How can a small protein grip a sheet whose nonpolar patches are interspersed with charges? This site on a bacterial DUF695 domain-containing protein presents methionine, isoleucine and aromatic side chains among acidic and basic ones. Covering nonpolar surface is generally favorable, but polar groups that lose water need new partners. Every structure and binding outcome here is computed, not measured.

Target sequence: MTDYRVSIPKENYQLVEFVQNDLPGIGVINESLCDFEPKAVFAWHLSLMVIFEDLIENGMPSEAEREIVDPFGDALDSVFKGGDLKKPNALFLARITWNRTRELIYRVYEPTPPHAYLSNMIAEKTQPRPFDYRIENDPEWELAAWHLNAARGGHT

Starting minibinder: MIPVPDDEETVQEWIKLVKSGDPAILNFVARVLERGENADSPDKIYILSKETRERIRKVLEEL

The predicted pose of the binder on its target:
């Protein structure tokens, strides 16, 4: 059993604007993870995609829609990190808003607690919006490369 | 084992999303199906069964 003895950096957000398929996107990326080691401690990649209902233009959410989805994301952040913030179960990686979706991305130590929470939410039908998620073993952080490269580069 | 919320009501909700015809929803569904490829590995946790993904895919192809 691997002992978790890693210093957790403070979150430091880099705002990234991009264009994909001729639609604008906005990413909020935790640049503190760019040099994080050891990667294998947080070997699980959690990606959750939420569908917006109320849009303005170009696939972006209205203010009213953000008032629904933002608190949902905040609640998920708290649950994924767990009760001991000095030894969190998850590290925030990115929040990507593009084309009627918001993707929440985390690096996770133990995948079972977030999976149990999310699957129970879907079973009870308590989510405010439709969403999909996956949790995948990715000890080399290959799935985080795009986000961390975007944060490190500092340009589009 | 981790439960998969794959009841018929959930499947019909996915089918309704596909039948909406909204290009953004169709893109979202396609991404969901792509993410589920090879989801029966111990290295992956994914909530839609292979049977459900096939049902959704067939509806998408019939549009």
């Amino acid at each position: 059993m691997t002992d978790y003895r890693v210093s957790i950096p403070k979150e430091n957000y880099q705002l990234v604007e991009f264009v994909q398929n001729d639609l604008p996107g906005i990413g909020v990326i935790n640049e503190s993870l760019c040099d994080f080691e050891p990667k294998a401690v947080f070997a699980w990649h959690l990606s959750l995609m939420v569908i917006f209902e109320d849009l303005i233009e170009n696939g972006m959410p209205s203010e009213a829609e953000r008032e629904i989805v933002d608190p949902f994301g905040d609640a998920l952040d708290s649950v994924f990190k767990g009760g001991d913030l000095k030894k969190p179960n998850a590290l925030f990686l990115a929040r990507i808003t593009w084309n009627r979706t918001r993707e929440l991305i985390y690096r996770v130590y133990e995948p079972t607690p977030p999976h149990a929470y999310l699957s129970n939410m879907i079973a009870e039908k308590t989510q405010p919006r439709p969403f999909d998620y996956r949790i995948e073993n990715d000890p080399e952080w290959e799935l985080a490369a795009w986000h961390l490269n975007a944060a490190r580069g500092g340009h589009t | 084992m981790i439960p998969v919320p794959d009841d018929e009501e959930t499947v019909q909700e996915w089918i309704k999303l596909v039948k909406s015809g909204d290009p953004a929803i169709l893109n979202f569904v396609a991404r969901v199906l792509e993410r589920g490829e090879n989801a029966d590995s111990p290295d992956k946790i994914y909530i839609l069964s292979k049977e459900t993904r096939e049902r959704i895919r067939k509806v998408l192809e019939e549009l």

Each mutant is made from the best design so far, called the template, and compared with it. Substitutions are always in the binder, and target residues are marked as such.

What does I2L/I25D/R31W do? I2, in a loop, rests on target H115. In helix 2, I25 touches target I51 and R100, while R31 lies against target M49 and pairs with target E103.

Prediction: Computed binding goes down sharply, and no reliable pose emerges. Putting a charge near nonpolar surface and removing a salt bridge could both contribute.

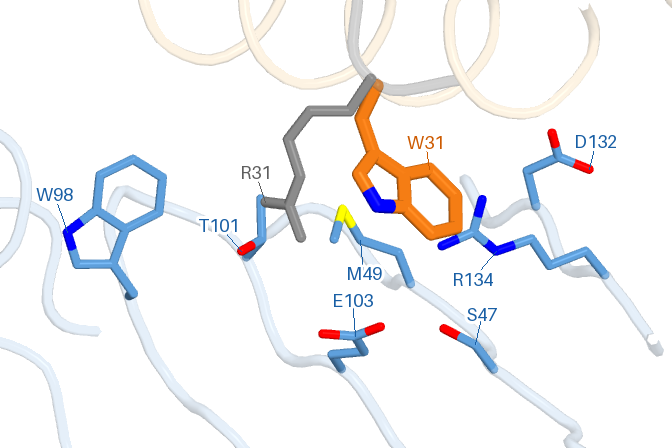
R31W is shown with the old side chain in gray, the new one in orange, and target residues including M49 and E103 in blue. The close-ups each come from a single predicted structure, whose polar contacts are dashed; the description keeps to bonds found in a majority of the models.

How does N27E fare, at a helix 2 position that only grazes target W98 and N99?

Prediction: The mutant is inferior by the score and cannot be placed with confidence. The marginal contacts of N27 do not explain why.

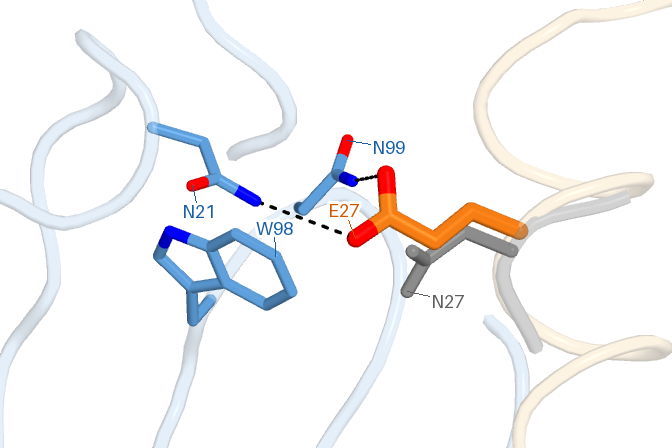
N27E is shown with target N21, W98 and N99.

What follows from W14F, where the helix 1 tryptophan lies against target D132?

Prediction: Computed binding drops steeply, leaving the pose uncertain. The smaller ring may fail to fill the space that tryptophan occupies.

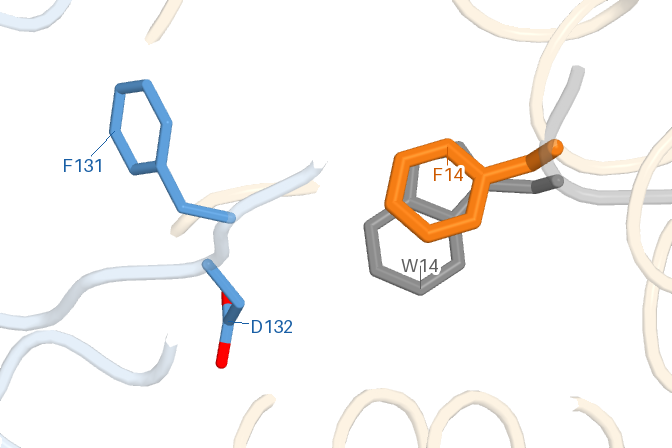
W14F appears beside target F131 and D132.

E9, also in helix 1, touches target K125. What happens with E9Q?

Prediction: Computed binding goes down, with no dependable pose. Glutamine has a similar shape, so the negative charge near that lysine may be what matters.

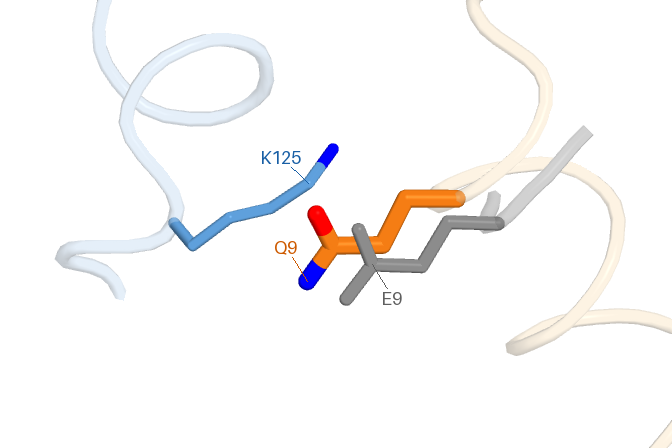
E9Q is drawn with target K125.

What comes of I2H/D43N/Y46I? I2 touches target H115, loop residue D43 makes a backbone hydrogen bond with target N137, and Y46 in the binder's strand rests on target D132.

Prediction: This mutant is far superior by the score and becomes the template. H2 only brushes target H115, N43 keeps the backbone bond, and I46 lies against target R134. Elsewhere, binder L17 meets target P130, binder P5 leaves target I122, and binder K44 nears the like charge of target R134. Isoleucine's preference for strands may help, although this mutant alone cannot separate the three substitutions.

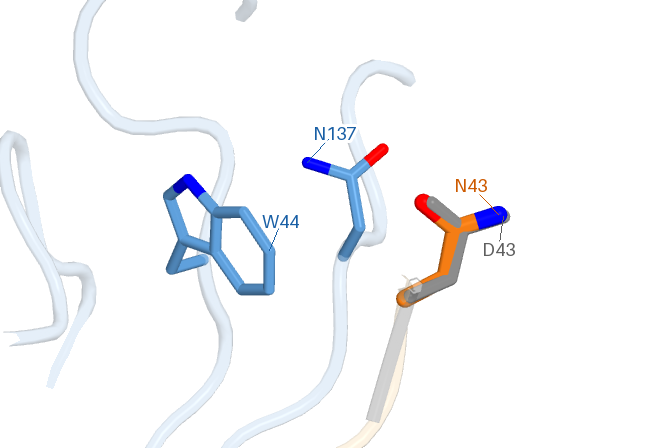
D43N is shown with target W44 and N137.

What does N27E do in this template, where N27 rests against target W98?

Prediction: Computed binding is essentially unchanged, and N27 stays. Glutamate keeps the contact with target W98. The same substitution was unfavorable earlier, so its effect seems to depend on the surrounding design.

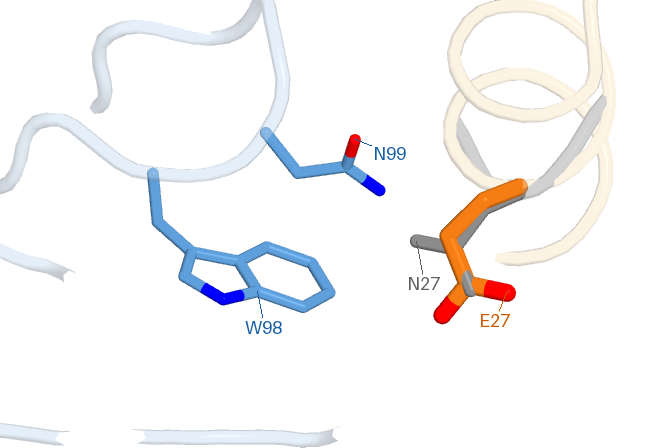
N27E appears with target W98 and N99.

What about I46Y, which returns tyrosine to the strand position now touching target R134?

Prediction: The reversion is far inferior by the score. Tyrosine contacts target D132 and even hydrogen bonds to it, but binder I47 loses contact with target S119. This isolates I46 as important to the template, perhaps because its branched side chain suits the strand and the aliphatic stem of target R134.

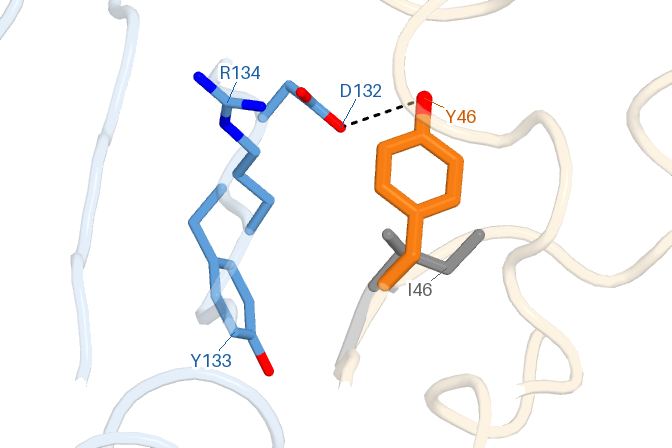
I46Y is drawn with target D132, Y133 and R134.

How does D7A/K44R/I45V compare? Loop residue D7 forms a salt bridge with target K125. In the strand, K44 pairs with target E136 near target R134, while I45 touches target P111, H115 and I135 and makes a backbone hydrogen bond to the last.

Prediction: Computed binding falls a long way, and the pose is unresolved. Possible costs include a deleted salt bridge and less nonpolar contact from valine.

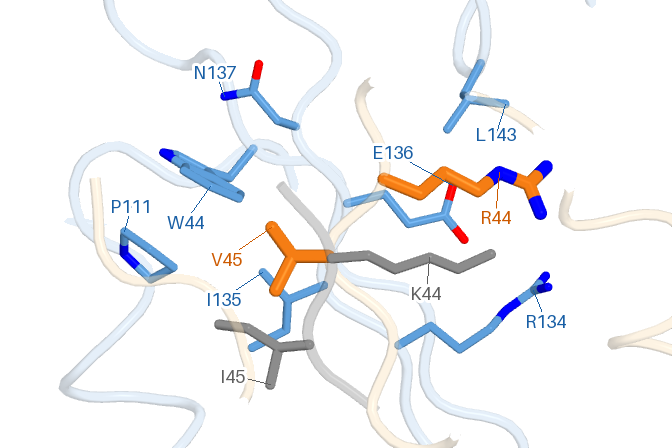
I45V and K44R are shown with target residues including P111, R134, I135 and E136.

What is the effect of W14Y/I45L/L48R? W14 lies on target D132, I45 sits against target P111, H115 and I135, and loop residue L48 scarcely reaches target D132.

Prediction: By the score it is much inferior, with no trustworthy pose. Replacing W14 was already costly in the starting design, but any of these substitutions could contribute.

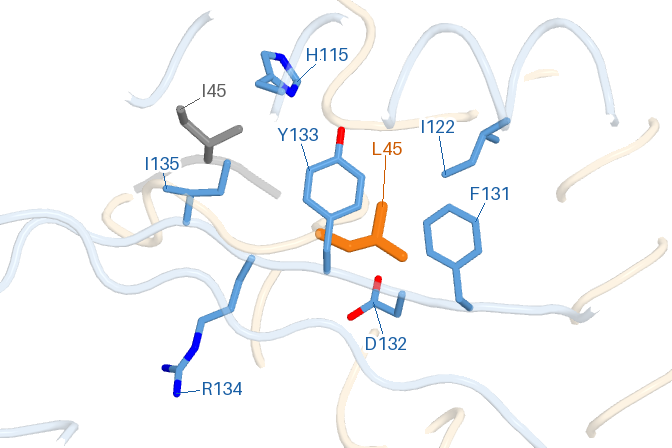
I45L is overlaid on the earlier design's pose, near target H115, Y133 and I135.

What happens with N27Q/K44N/I45M? N27 touches target W98, K44 pairs with target E136, and I45 contacts target P111, H115 and I135.

Prediction: Computed binding goes down markedly. Q27 hydrogen bonds to target N99, N44 bonds to the backbone of target N137, and M45 keeps isoleucine's contacts. However, the salt bridges to target E136 and E103 disappear, as does the backbone bond from binder N43. The new hydrogen bonds apparently do not repay those losses.

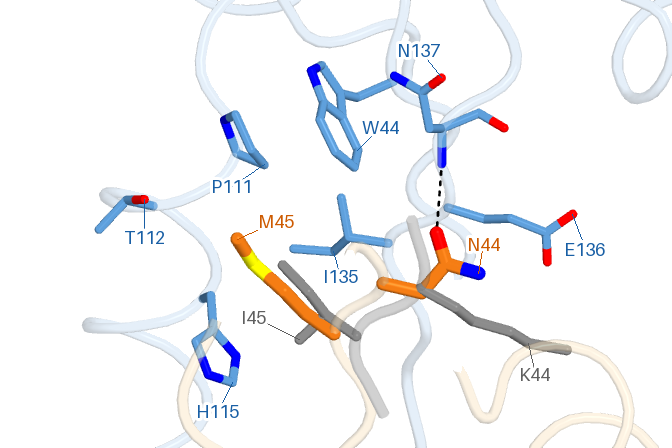
I45M and K44N appear with target P111, H115, I135, E136 and N137.

How does T10Y/D22Q/I45Y fare? T10 in helix 1 hydrogen bonds to target K125, loop residue D22 pairs with target R100, and I45 lies alongside target I135.

Prediction: The mutant is far inferior by the score, and its placement is uncertain. Two bulky rings may crowd the interface, and neutral glutamine cannot sustain the salt bridge.

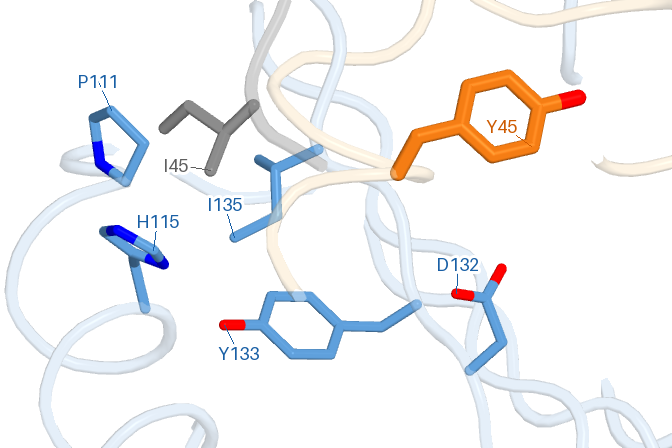
I45Y is overlaid on the earlier design's pose, near target P111, H115 and I135.

What does I47A do, just past the strand, where isoleucine touches target S119, I122 and Y133?

Prediction: Computed binding goes up, and this mutant becomes the template. A47 still touches target Y133 and now forms a backbone hydrogen bond with it. Contacts with target S119 and I122 are given up, as is the packing of binder I45 against target I135. The smaller side chain probably lets the backbones approach and extend their pairing.

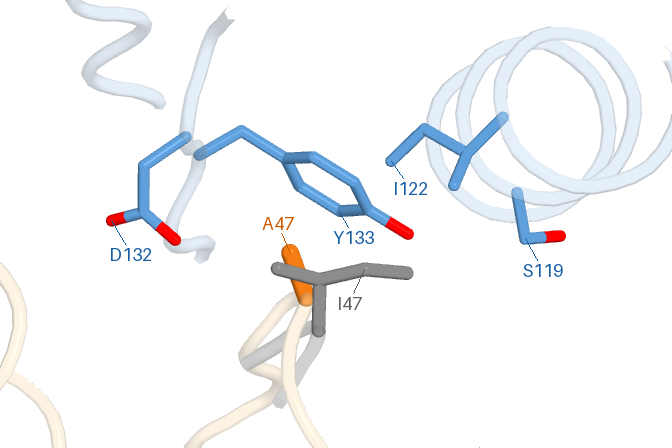
I47A is shown with target S119, I122, D132 and Y133.

What follows from A24I/I25L/R31K in helix 2? A24 touches target N99 and R100, I25 touches target R100, and R31 lies on target M49 while pairing with target E103.

Prediction: There is a large fall in computed binding. I24 retains only target R100, L25 adds target I51, and K31 keeps target M49 without the salt bridge. Binder K44 also loses its bridge to target E136. Lysine's shorter reach may be part of the cost.

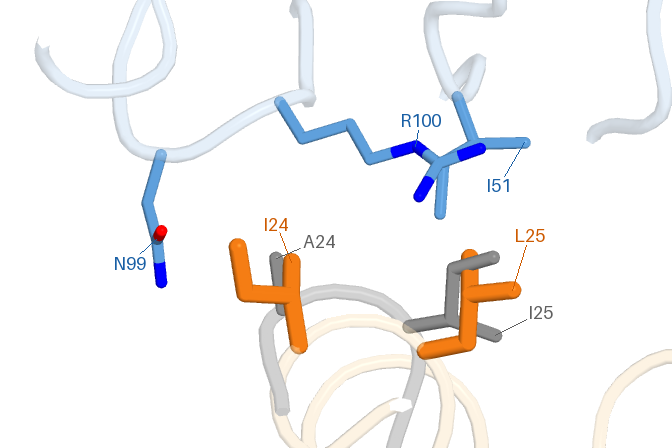
A24I and I25L are drawn with target I51, N99 and R100.

V32 in helix 2 rests against target D132. How does V32I compare?

Prediction: It is inferior by the score. I32 keeps that contact, and other binder residues gain packing against target F131, W98 and I135. The contacts therefore offer no clear explanation.

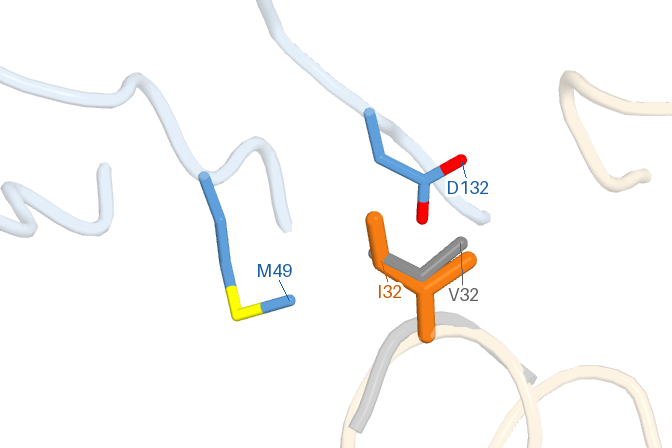
V32I appears with target M49 and D132.

What comes of I45Y/A47G/L63R? I45 touches target P111 and H115, A47 bonds to the backbone of target Y133, and terminal L63 has no consistent target contact.

Prediction: Computed binding goes down substantially. Y45 adds packing against target W44 and I135, but G47 loses the backbone bond and only skims target I122 and Y133. R63 finds no lasting partner, and the salt bridges from binder R35 to target E103 and binder K44 to target E136 are lost. Flexible glycine may loosen the pairing, though its effect is not isolated.

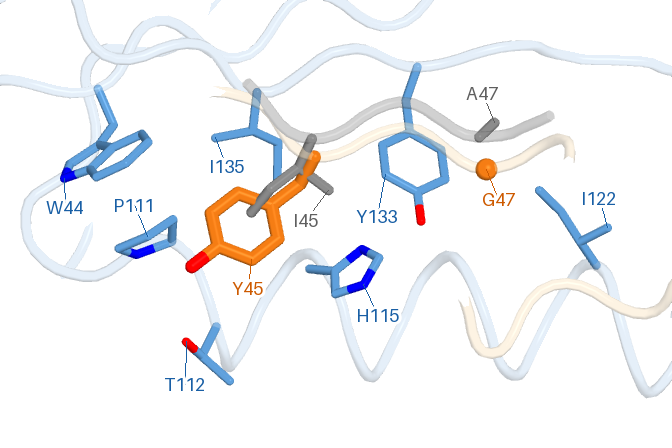
I45Y and A47G are shown with target W44, P111, H115, I122, Y133 and I135.

What is the effect of R35K? This helix 2 arginine hydrogen bonds to target S47, touches target M49 and R134, and forms salt bridges with target E103 and D132.

Prediction: Lysine is far inferior by the score. It touches target R134 and bonds to it through the binder backbone, but the other interactions vanish. Charge alone seems insufficient: arginine's flat guanidinium group can serve several partners in a geometry lysine cannot copy.

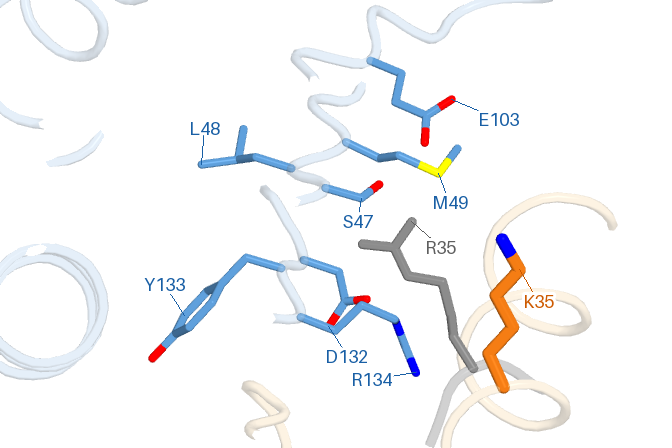
R35K is drawn with target S47, M49, E103, D132 and R134.

What does T10I/A24Q/F28E do? T10 hydrogen bonds to target K125, A24 touches target N99 and R100, and F28 in helix 2 covers target M49 and I51.

Prediction: Computed binding drops sharply. The binder adopts a different pose, in which none of the new residues holds a steady contact. Placing a carboxylate over a nonpolar patch is one plausible cause.

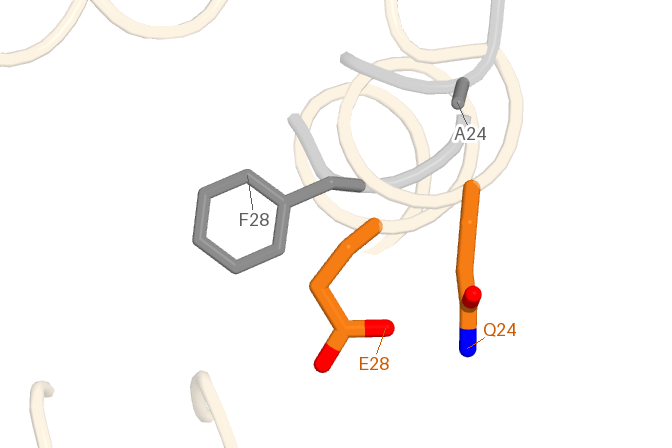
F28E and A24Q are shown with the old binder overlaid on the new pose and no target residue close enough to draw.

The best design carries I2H/D43N/Y46I/I47A. It is far superior to the start by the score, and its interface is predicted with confidence.

Final sequence: MHPVPDDEETVQEWIKLVKSGDPAILNFVARVLERGENADSPNKIIALSKETRERIRKVLEEL

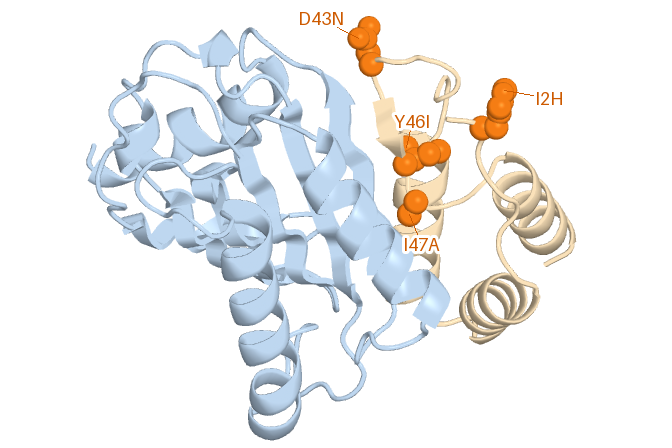
The final complex shows the target in pale blue, the binder in pale orange, and side chains that differ from the start as orange spheres.

The predictions favor a binder whose backbone at positions 43, 45 and 47 pairs with target N137, I135 and Y133. Single substitutions support isoleucine over tyrosine at 46 and small alanine over isoleucine at 47, whereas H2 and N43 were never tested alone. Every mutant replacing binder I45 lowers computed binding, although each carries other substitutions too.

On the binder's helices, the predictions favor arginine at 35 for target S47, E103 and D132, along with a large tryptophan at 14, acidic glutamate at 9 and compact valine at 32. Combined substitutions suggest, less firmly, keeping F28 over the nonpolar patch and the salt bridges of binder D7, D22, R31 and K44. They argue against putting charges on nonpolar surface, exchanging salt bridges for neutral contacts, or adding bulk where the two backbones need to meet.